A tryptophan on one helix of the target, an AraC family transcriptional regulator from Pseudomonadota, offered its broad ring to both helices of a 79-residue minibinder. Every structure here, like every gain, loss or lack of change in binding, was estimated by computation rather than measured.

Target sequence: MALRKFHEDPARAWSVAQLAREAALSRSGFFERFSRVMGVSPMTYLLTWRMALAKQWLCQDKMAVSEVAQRTGYGSSSTFTVAFTRHTGVSPARYGRTKTPVIAAG

Starting binder: SLSKKQRQIINFYRLMHELFSPHYALLAEQEEALRKKGGKAGRALAAEARATRRQVRPRLRRLRRAERREIREIRREAQ

Here is the predicted structure of the unmutated complex.
């Protein structure tokens, strides 16, 4: 069940609590094991994935900020905008305006 | 039979595989598409995606190494 959800929506906003439940570990136990094995916190890793997808959707697909926020699992466009701006240094709206209108090669 | 700790370790690595494989593959595809777009904006976006993959790739190698070591040990203990 949960494994199928990863394949259907890899950008889904998994929380550390959800991942710990899937691993049958406490939140602290999951955090400790993930950090030890991966060398980075679970939140930092998930943020990296979400922001890479957000950049793609803002630049390549011309996706509205509200839709990007929803797809990356933020509760609001405002929450997403704060996180994105902290991560990239530029607001989502400005980031989308700086991309070239290019069609991706198939 | 496997202990509770051994089952948790096996389940942890199964979850990591299901979480990271599609995400890494997706990022690789997105980096390539951005690089093919070209132009100043395309090159800048591709450089950011490449930097992200450079941070992620060694984490996946660490994951694979840790997995091989711990699963091999579990199989020995279960003998």
């Amino acid at each position: 069940m949960a494994l199928r959800k990863f394949h259907e929506d890899p950008a889904r906003a998994w929380s550390v609590a959800q991942l710990a439940r899937e691993a049958a570990l406490s939140r602290s136990g999951f955090f400790e094991r993930f950090s030890r094995v991966m060398g980075v916190s679970p939140m930092t890793y998930l943020l990296t994935w979400r922001m890479a997808l957000a950049k793609q959707w803002l630049c390549q697909d011309k996706m509205a900020v509200s839709e990007v926020a929803q797809r990356t699992g933020y509760g609001s466009s405002s929450t997403f905008t704060v996180a994105f701006t902290r991560h990239t240094g530029v607001s989502p709206a400005r980031y989308g305006r700086t991309k070239t209108p290019v069609i991706a090669a198939g | 039979s496997l202990s509770k700790k051994q089952r948790q370790i096996i389940n942890f690595y199964r979850l990591m595989h299901e979480l990271f494989s599609p995400h890494y593959a997706l990022l690789a595809e997105q980096e390539e598409a951005l690089r093919k777009k070209g132009g100043k904006a395309g090159r800048a976006l591709a450089a950011e995606a490449r930097a992200t993959r450079r941070q992620v790739r060694p984490r996946l190698r660490r994951l694979r190494r840790a997995e091989r070591r711990e699963i091999r040990e579990i199989r020995r203990e279960a003998q």

That tryptophan, Trp49, met binder His23 and Leu27 from the first helix and Val56 from the second. Binder Phe12 and Met16 covered another hydrophobic patch, around target Phe30 and Phe34. Each variant was made from the running best, initially this starting design.

Mutating Leu19 to Met, His23 to Gln and Leu27 to Ala was predicted to weaken binding. Met19 reached more of the target, and Gln23 hydrogen-bonded to target Tyr45 instead of the Pro10 backbone. The short Ala27 lost leucine's contacts with target Trp49 and Ala52, a plausible cost, though the three effects could not be separated.

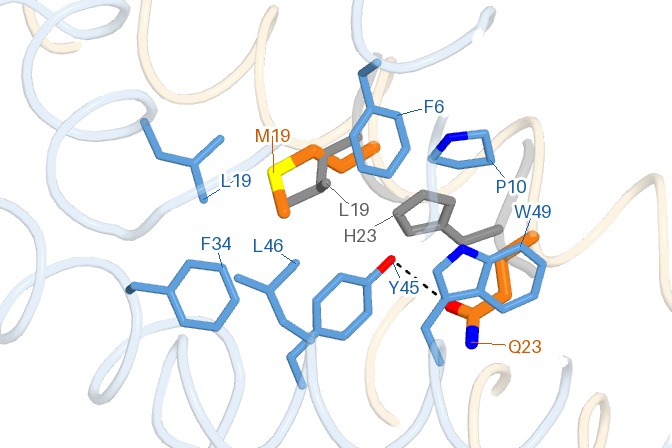
His23 to Gln and Leu19 to Met near target Phe6, Tyr45 and Trp49, with old side chains gray, new ones orange and target residues blue. Throughout, dashed lines are the polar contacts of just the one model drawn; some don't hold up in repeat predictions, and the text doesn't count them.

Leu15 to Ile, Tyr24 to Val and Leu63 to Tyr left computed binding about level. Ile15 kept target Phe6, Glu22 and Ala23 while losing target Leu19, Tyr63 still lay against target Met38, and position 24 had hardly been engaged. None was carried forward.

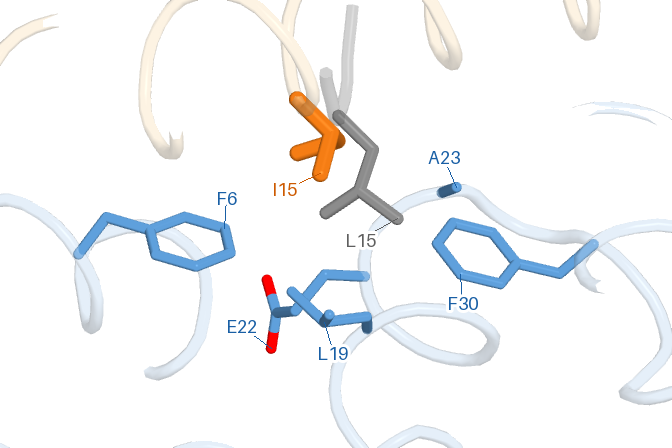
Leu15 to Ile beside target Phe6, Leu19, Glu22 and Ala23.

Ala33 to Arg made no appreciable difference to predicted binding and was not kept. At this edge of the interface, alanine had grazed target Gln60, and arginine merely grazed Gln56.

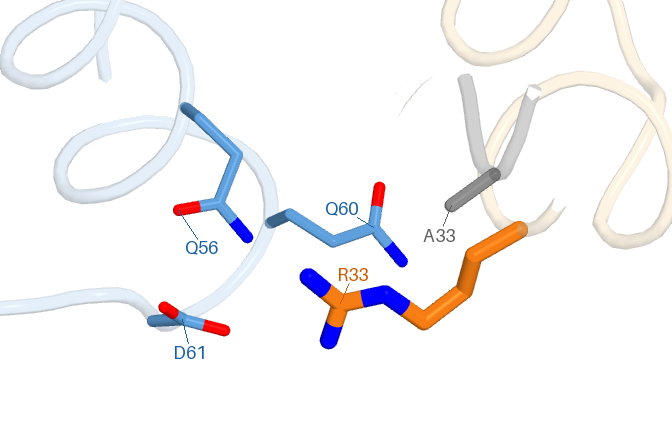
Ala33 to Arg near target Gln56 and Gln60.

With Leu15 to Tyr, computed binding went down. Tyrosine held target Glu22 and Ala23 but lost target Phe6 and Leu19, and binder Asn11 lost its hydrogen bond to the target backbone. The site probably accommodated a compact aliphatic group better than a bulky ring.

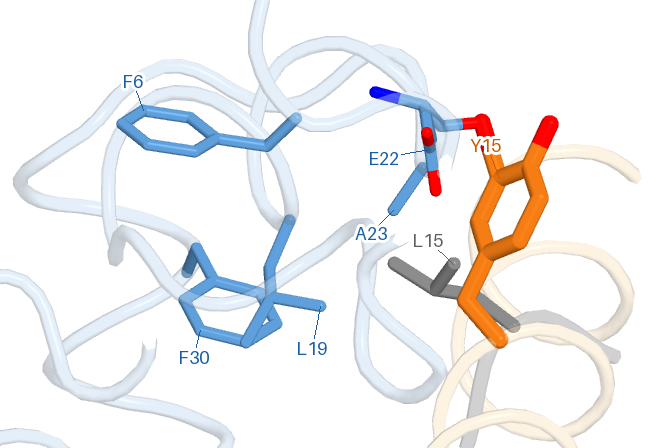
Leu15 to Tyr among target Phe6, Leu19, Glu22 and Ala23.

Ile9 to Glu, Leu27 to Gly and Lys37 to Arg together were predicted to weaken binding greatly. The binder could not be placed reliably, so its new contacts were unknown. Ile9 and Lys37 had been peripheral, making Gly27 the likeliest cause: glycine tends to destabilize helices and has no side chain to cover target Trp49 and Ala52.

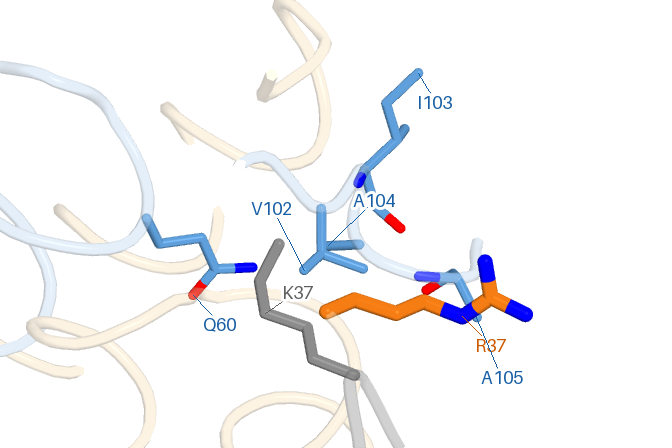
Lys37 to Arg, superimposed on the earlier pose, near target Gln60, Val102 and Ile103.

Leu19 to Met alone was predicted to strengthen binding, and this variant became the running best. Leucine had touched target Phe6, whereas methionine reached target Leu19, Phe34 and Tyr45. Its flexible, unbranched chain probably fitted better among these hydrophobic groups. This also suggested that the earlier variant containing Met19 had suffered from its other mutations.

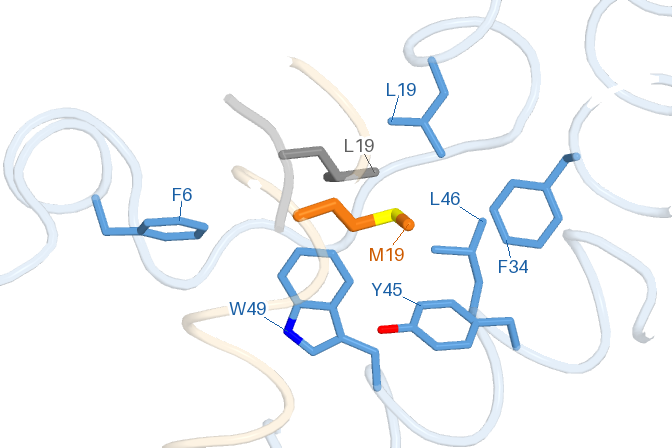
Leu19 to Met among target Phe6, Leu19, Phe34 and Tyr45.

Changing Met19 to Phe lowered computed binding, so methionine stayed. The ring contacted target Phe6, Trp14, Leu19 and Leu46, but the binder shifted, and its His23 no longer rested against target Tyr45 and Thr48. A rigid ring may have fitted only at the expense of neighboring contacts.

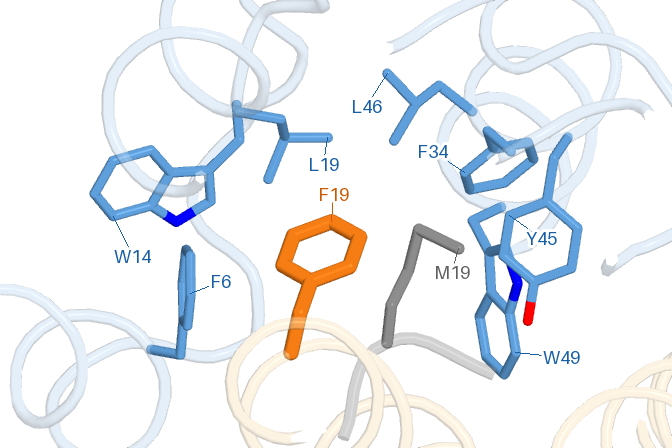
Met19 to Phe among target Phe6, Trp14, Leu19 and Leu46.

After Ser21 to Phe, His23 to Val and Leu26 to His, computed binding fell sharply. Position 21 had no lasting partner either way. Val23 could not make histidine's hydrogen bond to target Tyr45 and also lost Thr48, while His26 left target Ala52 and Leu53. In the shifted complex both touched only target Trp49, and either loss could have mattered.

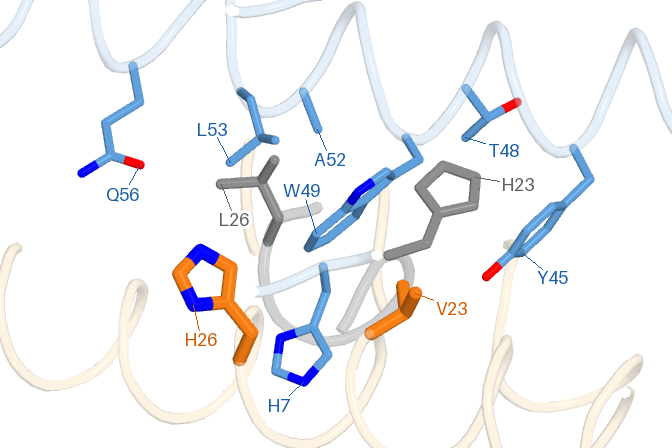
His23 to Val and Leu26 to His near target Tyr45, Trp49, Ala52 and Leu53.

A variant with Arg14 to Glu, Pro22 to Tyr and Leu34 to His was predicted to bind much as before and was not adopted. Glu14 formed a salt bridge with target Arg4, Tyr22 spread over target Pro10, Ala11 and Trp49, and His34 hydrogen-bonded to target Tyr95. Losses elsewhere, including binder Asn11's hydrogen bond, may have offset these additions.

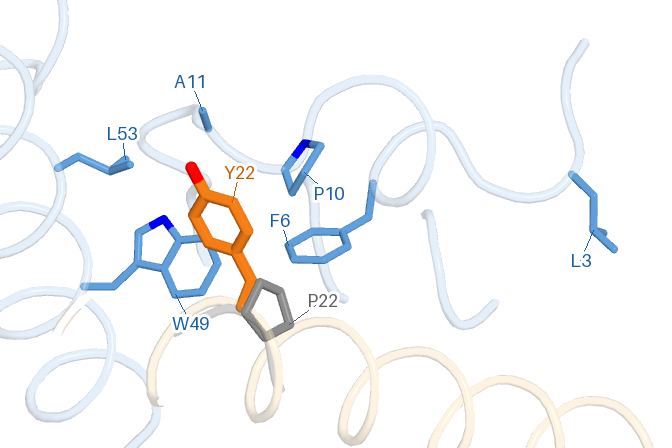
Pro22 to Tyr beside target Phe6, Pro10, Ala11 and Trp49.

Computed binding held steady with Ile9 to Thr, His23 to Gln and Glu48 to Gln, leaving the running best in place. Thr9 hydrogen-bonded to target Arg33, and Gln23 preserved histidine's packing against target Tyr45, Thr48 and Trp49. Binder Gln48 exchanged a salt bridge with target Lys55 for a hydrogen bond to the His87 backbone.

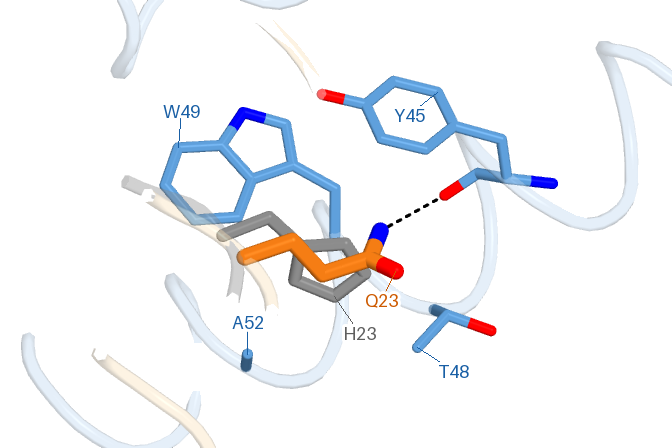
His23 to Gln beside target Tyr45, Thr48 and Trp49.

With Phe20 to Leu, Pro22 to Tyr and Glu48 to Gln, computed binding went up, and all three joined Met19 in the running best. Leu20 retained target Met38 and Tyr45. Tyr22 kept proline's contact with target Phe6 and added Pro10, Ala11 and Trp49, while Gln48 traded its salt bridge for a hydrogen bond to the target Thr88 backbone. Replacing a mid-helix proline with a broad ring plausibly helped, but Tyr22 and Gln48 had each appeared in a neutral variant, so no single mutation could be credited.

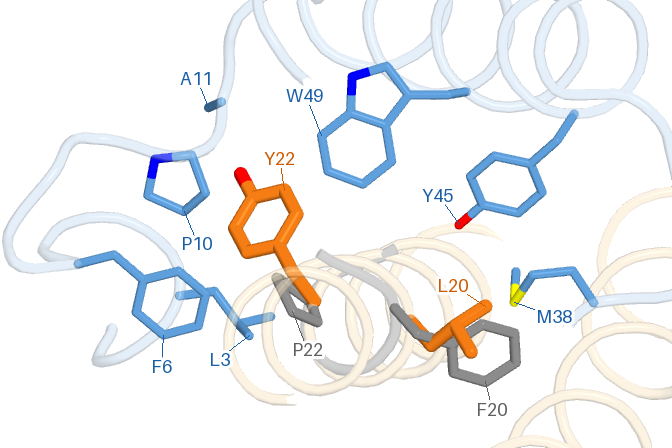
Pro22 to Tyr and Phe20 to Leu near target Pro10, Met38, Tyr45 and Trp49.

His23 to Gln, now on its own, was predicted to weaken binding severely. Glutamine still hydrogen-bonded to target Tyr45 but lost Thr48. The binder moved, its Met19 leaving target Trp49 and its Leu26 leaving target Ala52. Histidine's flat ring probably helped seat the helix, a role glutamine seemed to fill only in the earlier variant where it kept that Thr48 contact.

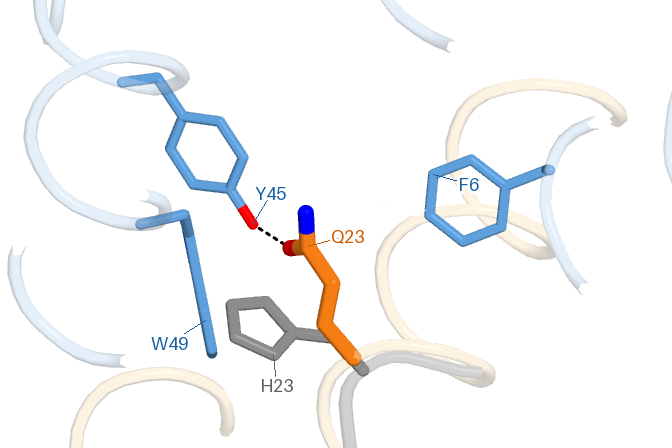
His23 to Gln near target Phe6, Tyr45 and Trp49, with the old binder superimposed on the new pose.

Glu29 to Arg left predicted binding essentially unchanged and was set aside. Neither side chain engaged the target consistently, which probably explained why reversing the charge mattered so little.

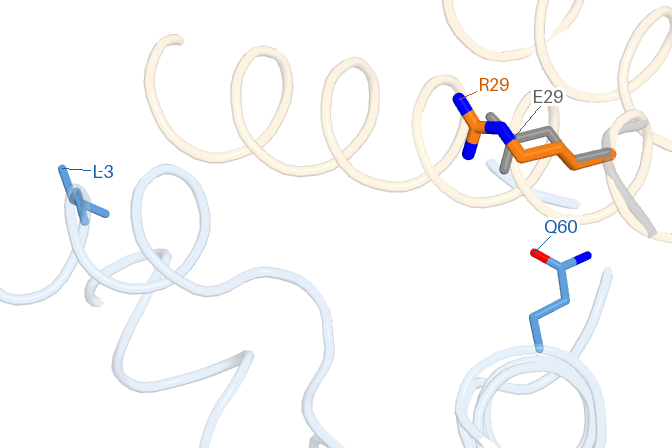
Glu29 to Arg, shown with target Leu3 and Gln60.

Combining Glu18 to Pro, His23 to Gln and Leu34 to His brought computed binding down. Pro18 settled against target Phe6 and His34 hydrogen-bonded to target Tyr95, but Gln23 again lacked target Thr48. That loss may have outweighed the gains, and proline could also have strained the helix.

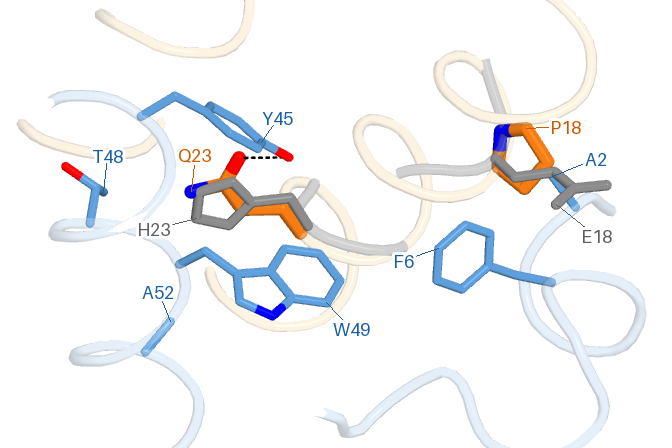
His23 to Gln and Glu18 to Pro near target Phe6, Tyr45, Thr48 and Trp49.

For Arg14 to Ile, the predicted effect was neutral, and arginine stayed. Isoleucine met target Leu3 where arginine had no regular partner, but this extra hydrophobic contact apparently added little.

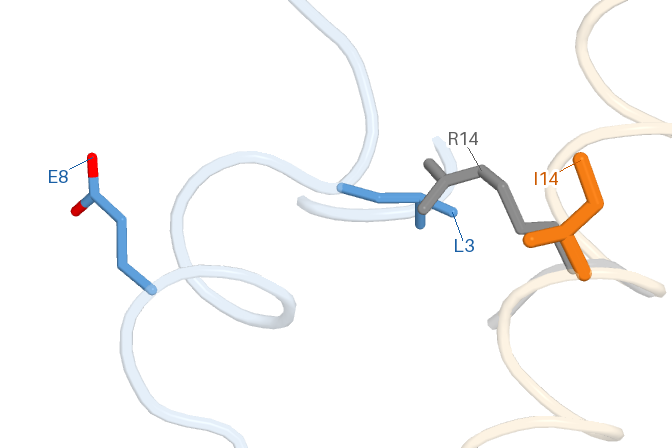
Arg14 to Ile near target Leu3 and Glu8.

His23 to Gln, Leu26 to Ile and Arg59 to Leu were jointly predicted to weaken binding. Gln23 once more missed target Thr48, and Ile26 touched target Trp49 in place of Ala52, Leu53 and Gln56. Position 59 moved from target Val40 to Met38 and Tyr45. Gln23 alone could have accounted for the decline, leaving the other two effects uncertain.

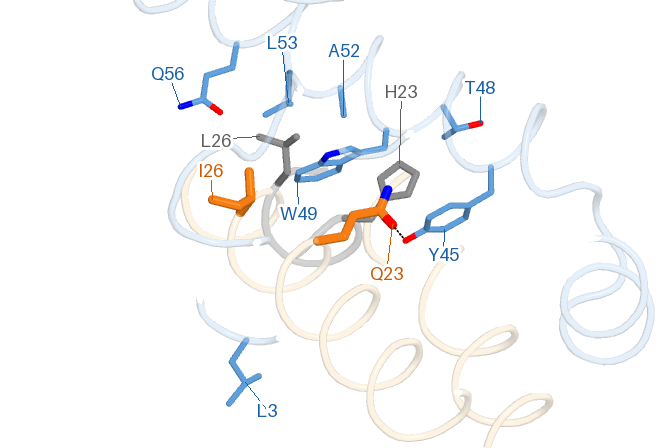
His23 to Gln and Leu26 to Ile near target Thr48, Trp49, Ala52 and Leu53.

Mutating Phe12 to His kept computed binding about the same, and phenylalanine was retained. Histidine held target Phe30 and Arg33 and swapped Phe34 and Val37 for Ala23 and Leu25. Binder Met16 picked up target Val37 and Met38, perhaps compensating.

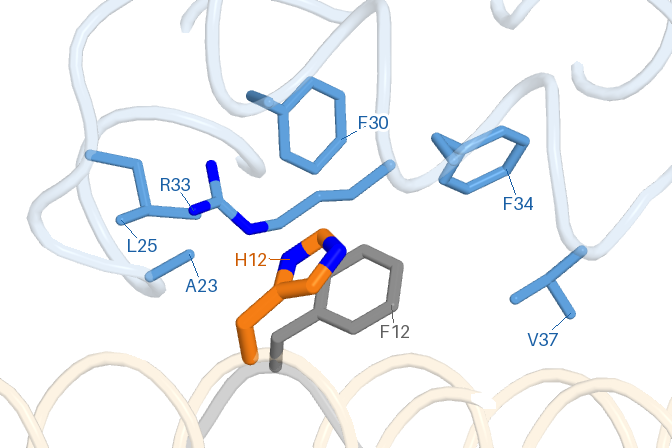
Phe12 to His among target Leu25, Phe30, Arg33 and Phe34.

The best design overall carried Leu19 to Met, Phe20 to Leu, Pro22 to Tyr and Glu48 to Gln. Its interface was confidently modelled, and it was predicted to bind far more strongly than the starting design.

Final binder: SLSKKQRQIINFYRLMHEMLSYHYALLAEQEEALRKKGGKAGRALAAQARATRRQVRPRLRRLRRAERREIREIRREAQ

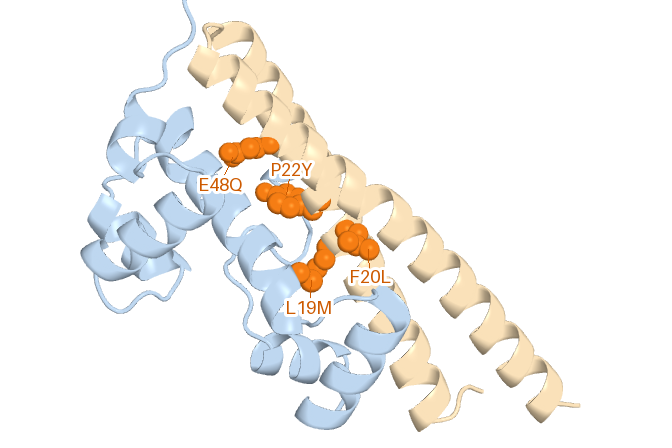
The whole final complex, with the target pale blue, the binder pale orange and the mutated side chains as orange spheres.

The predictions favored a binder whose first helix lay closely over target Tyr45, Thr48 and Trp49. The clearest preferences were flexible methionine at binder position 19 and histidine at 23, which combined a hydrogen bond with ring packing. Leu20, Tyr22 and Gln48 were favored as a group. Around them, the favored binder kept an aliphatic residue at 15, leucine at 26 and 27, and Met16 plus a ring at 12 against target Phe30, while its Arg62 and Glu70 made polar contacts from the second helix. Peripheral mutations at 14, 29 and 33 offered little. The predictions argued against bulky rings at 15 or 19, against replacing His23 and, less directly, against shrinking Leu27.